A tryptophan on an arginine-rich helix marks this site on the DUF1918 domain-containing protein from Streptomyces. Neighbouring strands add aliphatic side chains and more positive charge. The binder is an antibody Fv. Every structure and binding effect here is computed, as none of these antibodies has been made or assayed.

Target sequence: MASNQQAEPRIEIGSVMRDTETGRVGIVKRGPEGPYRLHALHGEDYWEVDPDLLADLSPSEERGTRVAVRNYWSRHRMPS

Starting Fv: VH: QVQLVQSGAEVKKPGSSVKVSCKASGYTFDNYDIEWVRQAPGQGLEWMGIIYLIDGKTDYNQRFKGRVTITADESTSTAYMELSSLRSEDTAVYYCARPIGLNIPALALWGQGTLVTVSS VL: DIVMTQTPLSLSVTPGQPASISCRSSQSLLHSDGDNYLHWYLQKPGQSPQLLIYEASNRFSGVPDRFSGSGSGTDFTLKISRVEAEDVGVYYCMQSLHLPDTFGQGTKLEIK

The prefixes H: and L: mark the antibody's heavy and light chains, and residues without a prefix belong to the target. Numbering is sequential along each chain. Each variant is built on, and compared with, the best design so far, called the parent sequence.

The variant H:L102H + L:D33E + L:L97N is expected to reduce affinity. In the parent sequence, H:L102 of CDR-H3 lies against I27, R66 and V69 and shares a main-chain hydrogen bond with G14. L:D33 forms a salt bridge with K29, while L:L97 only grazes the target. The variant cannot be placed reliably, so its contacts are unknown, but histidine may be too polar for the leucine's largely aliphatic surroundings.

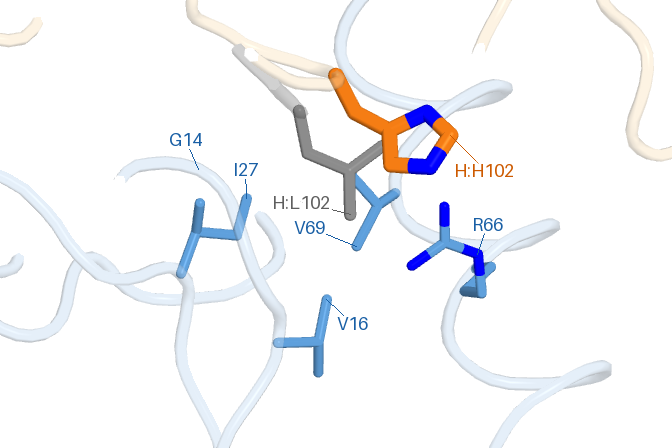
H:L102H is shown with the old side chain in gray, the new one in orange, and target residues G14, I27, R66 and V69 in blue. Dashes in these pictures mark polar contacts in a single prediction; the text follows the consensus of the predictions, so the two can differ.

With H:N31G + H:L102W, predicted binding is greatly reduced. H:N31 of CDR-H1 has a backbone hydrogen bond to R66 beforehand, and no dependable complex emerges afterwards. Tryptophan is hydrophobic but may be too bulky for the space H:L102 occupies, and glycine could also loosen CDR-H1.

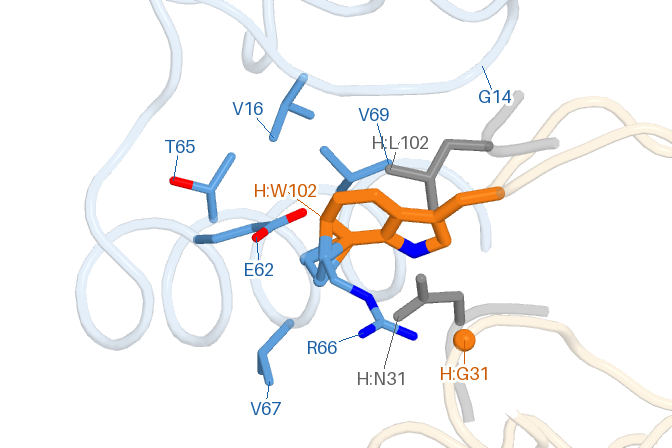
H:L102W and H:N31G appear with target residues G14, V16, E62, R66 and V69.

H:N103T + L:D35E leaves predicted binding essentially unchanged. Threonine in CDR-H3 preserves the asparagine's contacts with I27 and W73 and adds a hydrogen bond to K29. In CDR-L1, the longer acid pairs with R30 in place of K29 and R37. Gain and loss may offset each other, and the parent sequence stays.

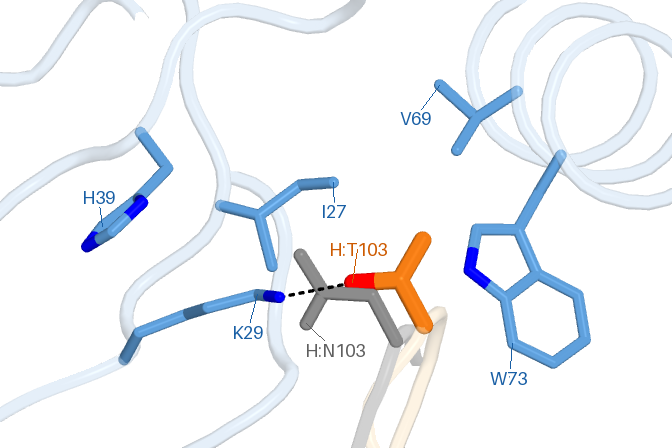
H:N103T is drawn among target residues I27, K29, H39 and W73.

H:K57E + H:N103G + L:N58L is expected neither to help nor to hurt. H:K57E removes a positive charge near R70, although the glutamate scarcely reaches that arginine. Glycine gives up the contacts with I27 and W73, and L:L58 rests on R30 where the asparagine meets P32. New contacts elsewhere, including H:P105 with W73 and a salt bridge from L:E55 to R30, may compensate for the lost side chain. These mutations are not kept.

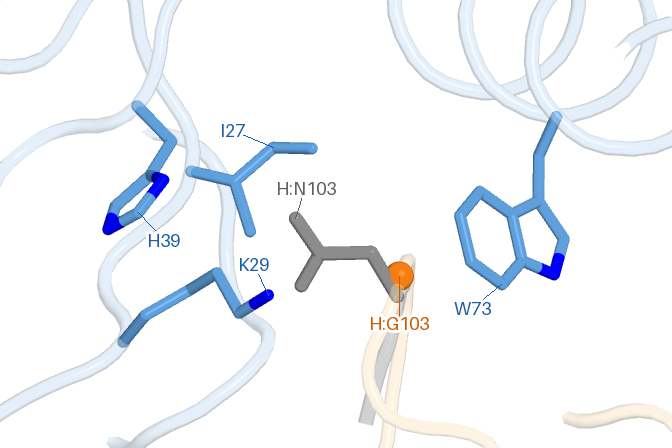
The view of H:N103G includes target residues I27, K29, H39 and W73.

H:I104F + L:S32Y + L:D33L is expected to be a much weaker binder. In the parent sequence, H:I104 fits against I13, G14 and K29, L:S32 touches E44, and L:D33 pairs with K29. The variant has no trustworthy bound arrangement. The larger aromatic side chains may crowd this edge of the site, while leucine cannot replace the charge facing K29.

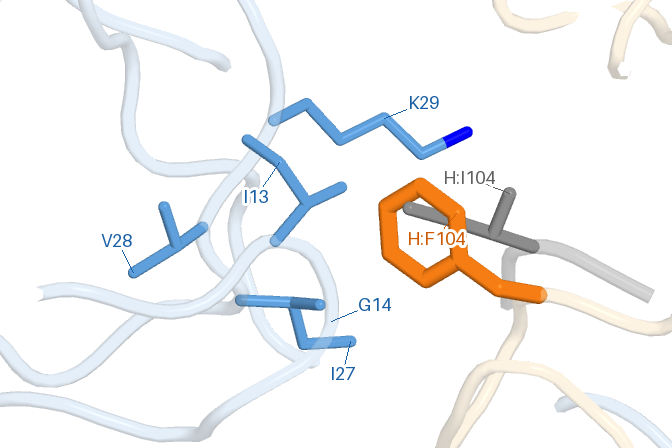
H:I104F is shown beside target residues I13, G14, I27 and K29.

H:N31Y + H:P105F is expected to enhance affinity. H:Y31 retains the backbone hydrogen bond to R66 and adds packing against E62 and R66, whose long side chains suit a flat ring. H:F105 has no stable target contact, whereas the proline brushes R77. The Fv shifts, bringing H:D30 into a salt bridge with R63 and taking H:K57 away from R70, at the cost of the L:D33 bridge to K29. The tyrosine offers the more visible explanation, but replacing proline could also reshape CDR-H3. Both mutations enter the parent sequence.

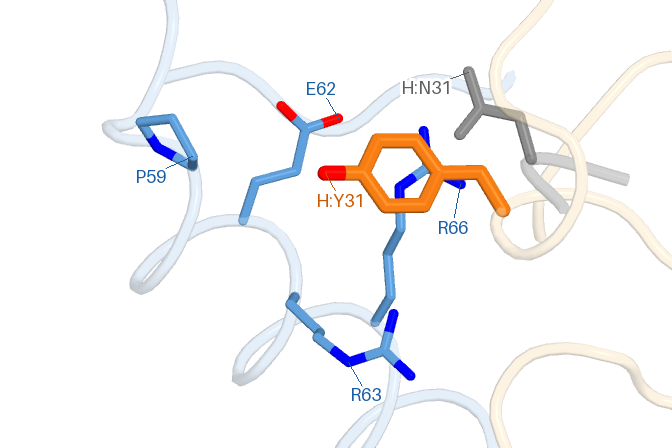
H:N31Y appears with target residues P59, E62, R63 and R66.

Predicted binding is sharply reduced by H:Y31D + H:L102N. Aspartate loses the ring's packing and hardly meets R66, despite the complementary charge. H:N102 still reaches I27 and hydrogen-bonds to the G14 backbone, but it leaves V69. The Fv moves, and H:D30 parts from R63. Lost nonpolar contact probably outweighs a new salt bridge between L:D101 and R77.

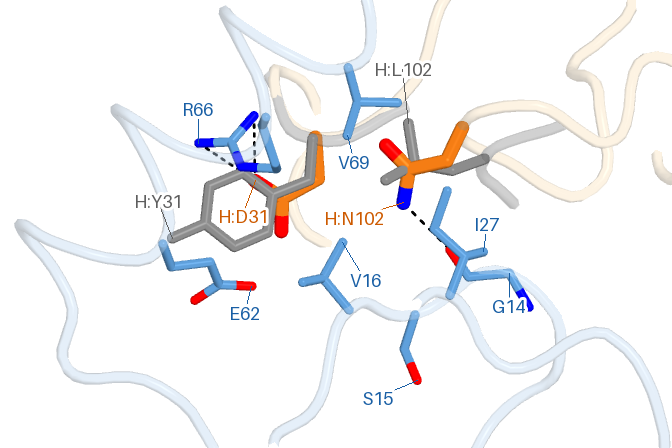
H:L102N and H:Y31D are drawn with target residues G14, I27, E62, R66 and V69.

H:Y31W + L:S57L + L:L99W is expected to hurt binding. H:W31 reproduces the tyrosine's contacts, light-chain position 57 remains without a steady partner, and L:W99 leans on R77 where the leucine skims M78. Elsewhere, L:D33 regains K29, but H:L102 loses I27 and L:H98 loses M78. These indirect losses may matter, since the contacts at the mutated positions do not explain the result.

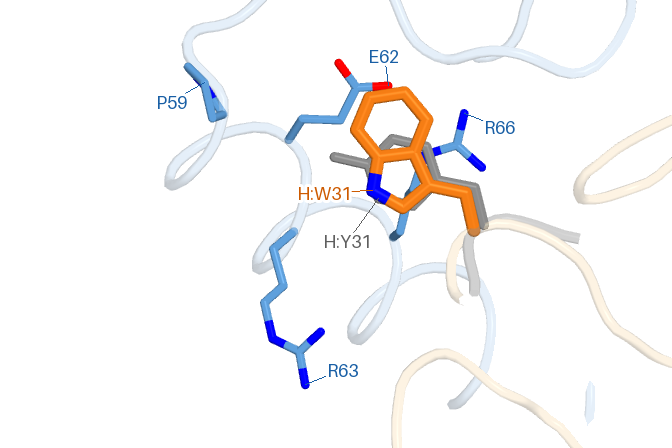
H:Y31W is shown near target residues P59, E62, R63 and R66.

H:I54L + H:D55R + H:F105T is expected to reduce affinity substantially. In the parent sequence, CDR-H2 follows the helix, with H:I54 against R63, R66, V67 and R70, and H:D55 paired with R70. Arginine replaces that salt bridge with packing on R70 and W73, leucine slides toward V69, and H:T105 meets R75 and R77. As the Fv repositions, H:Y31 loses its E62 contact and its hydrogen bond to R66. Charge reversal beside so basic a helix is a plausible cause, though it is not isolated.

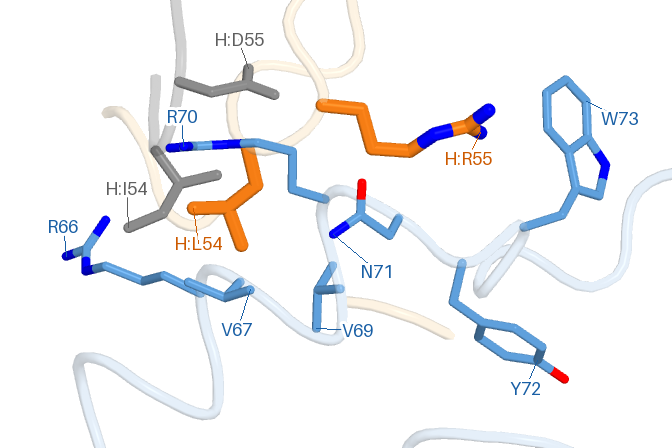
H:I54L and H:D55R appear alongside target residues R66, V67, V69, R70 and W73.

For H:D30S + L:H31F + L:S57T, predicted binding is improved. L:F31 in CDR-L1 contacts both Y72 and W73, whereas the histidine reaches only W73, and a nonpolar ring plausibly suits this aromatic patch. H:S30 gives up the R63 salt bridge, and L:T57 just brushes P32. Meanwhile H:F105 settles against R77 and L:D33 pairs with K29 again, although H:K57 returns to the vicinity of R70. All three mutations are carried forward.

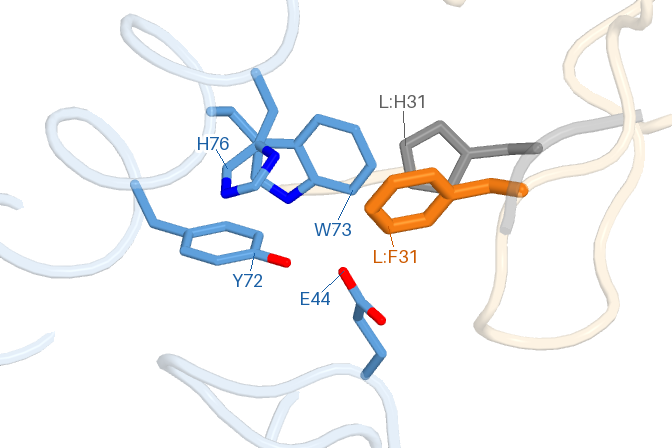
L:H31F is drawn with target residues E44, Y72, W73 and H76.

A far weaker binder is expected from H:Y52L + L:S32N + L:N58F. Beforehand, H:Y52 lies against R70, L:S32 touches E44, and L:N58 sits at the fringe of R30, G31 and P32. The variant's placement is too uncertain to assign contacts. Losing an aromatic face beside R70, or enlarging the small residue beside E44, could be responsible.

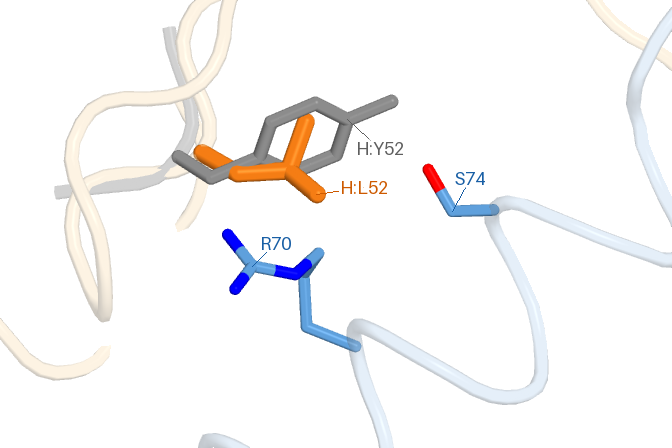
H:Y52L, overlaid on the pose of the parent sequence, is shown with target residues R70 and S74.

H:I54Q + H:L102S + L:H98Q is expected to hurt binding severely. In the parent sequence, H:I54 covers R63, R66 and V67, H:L102 covers V16, I27, R66 and V69, and L:H98 has only glancing contact with H76 and R77. No reliable complex is obtained. Making both aliphatic residues polar probably removes much of the hydrophobic contact around R66.

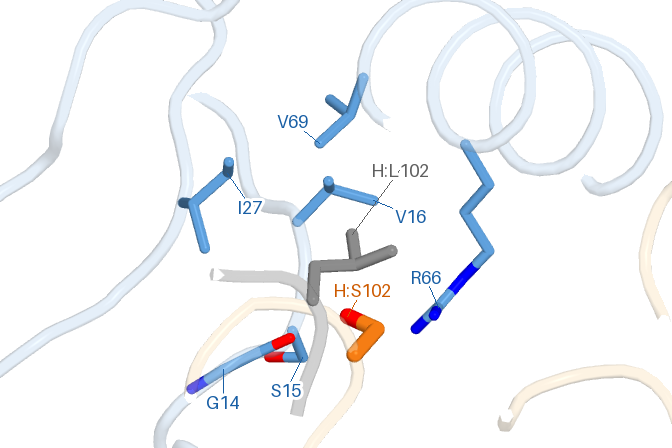
H:L102S, superimposed on the pose of the parent sequence, appears with target residues G14, V16, I27, R66 and V69.

With H:N103W + L:H98E + L:L99D, predicted binding is markedly reduced. H:W103 touches I27 and W73 as the asparagine does, but L:F31 loses Y72 and L:Y37 loses W73, suggesting that the indole crowds its neighbours. In CDR-L3, neither new acid forms a salt bridge with R77, and L:D99 forfeits the leucine's packing and main-chain hydrogen bond there. Proximity to an arginine does not guarantee an ion pair.

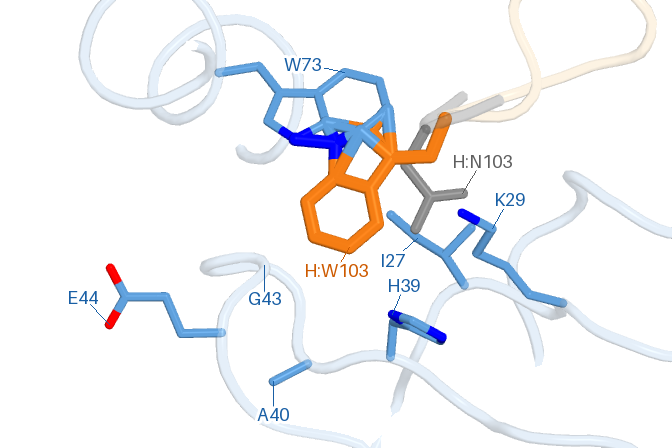
H:N103W is shown among target residues I27, K29, H39, E44 and W73.

H:N103D + L:D35I is expected to reduce affinity greatly. In the parent sequence, H:N103 contacts I27 and W73, and L:D35 bridges to K29 and R37. The variant cannot be positioned with confidence. Isoleucine is unable to form those salt bridges, and a carboxylate may be costly to bury against I27 and W73, so either mutation could contribute.

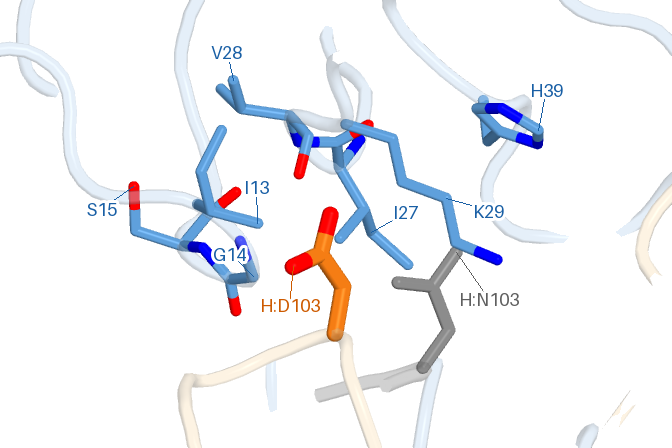
H:N103D, laid onto the pose of the parent sequence, is drawn with target residues G14, I27, K29 and H39.

H:S30D + H:D33Y + L:N58Y is expected to be a stronger binder. Residues with little or no target contact give way to ones that engage arginines. The restored H:D30 forms a salt bridge and a backbone hydrogen bond with R66, H:Y33 hydrogen-bonds to R77, and L:Y58 of CDR-L2 both lies against R30 and hydrogen-bonds to it. Tyrosine's reach and hydroxyl may explain the fit. In addition, H:E35 pairs with R77, and H:Y31 trades its hydrogen bond to R66 for contacts with S15 and the V16 backbone, while H:L102 leaves V69. This variant becomes the parent sequence.

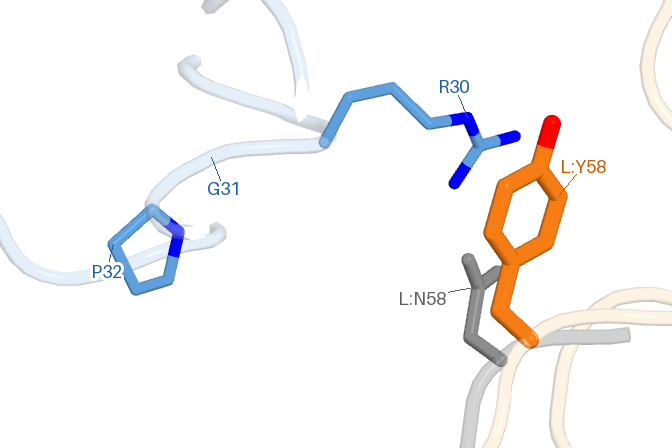
L:N58Y appears next to target residues R30, G31 and P32.

H:Y31I + L:D35E is expected to hurt binding considerably. Isoleucine loses the tyrosine's contacts with S15 and V16 and only skims R66. L:E35 keeps R30 and R37 but releases K29, and the hydrogen bond from H:Y33 to R77 disappears. The earlier tolerance of L:D35E points toward the lost ring as the cause, although in that variant H:T103 supplies an alternative partner for K29.

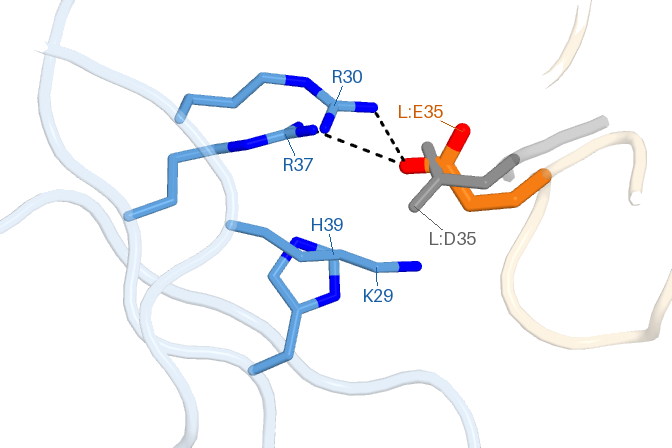
L:D35E is shown with target residues K29, R30, R37 and H39.

The best design overall carries H:N31Y + H:D33Y + H:P105F + L:H31F + L:S57T + L:N58Y. It is expected to be a much stronger binder than the starting Fv, and its interface is modelled with confidence.

Final Fv: VH: QVQLVQSGAEVKKPGSSVKVSCKASGYTFDYYYIEWVRQAPGQGLEWMGIIYLIDGKTDYNQRFKGRVTITADESTSTAYMELSSLRSEDTAVYYCARPIGLNIFALALWGQGTLVTVSS VL: DIVMTQTPLSLSVTPGQPASISCRSSQSLLFSDGDNYLHWYLQKPGQSPQLLIYEATYRFSGVPDRFSGSGSGTDFTLKISRVEAEDVGVYYCMQSLHLPDTFGQGTKLEIK

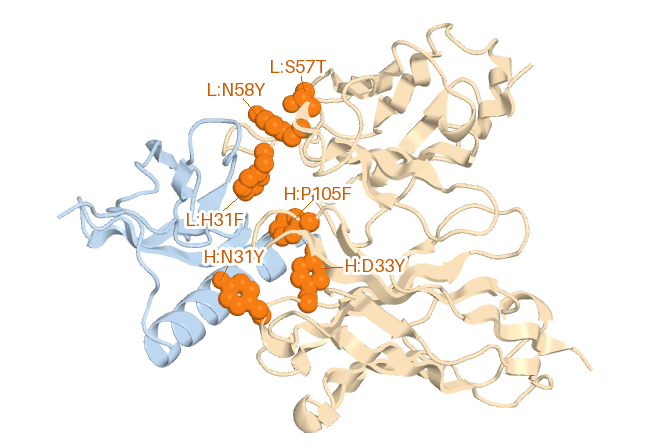
The whole final complex shows the target in pale blue and the Fv in pale orange, with side chains that differ from the start as orange spheres.

Against this target, the predictions favor an aliphatic centre surrounded by aromatic rings and well-placed acids. Because mutations always come in groups, the preferences at single positions remain inferences. The centre comprises H:L102 against I27 and R66, H:I104 against I13 and K29, and H:I54 along the helix. Heavy-chain position 103 appears to need a small, neutral residue.

Around this centre, rings are favored beside the target's arginines and tryptophan: H:Y31 at R66, H:Y52 at R70, H:Y33 and H:F105 at R77, L:Y58 at R30, and L:F31 and L:Y37 at W73. Acids suit positions from which they reach a basic partner, notably H:D30 for R66, H:D55 for R70, H:E35 and L:D101 for R77, and L:D35 and L:E55 for the patch around K29 and R30.

The predictions disfavor polar or oversized replacements for H:L102, bulk or charge at H:N103, a larger residue at H:I104 or L:S32, and loss of the rings at H:Y31 or H:Y52. They likewise argue against reversing the charge of H:D55 or making the CDR-L1 acids hydrophobic.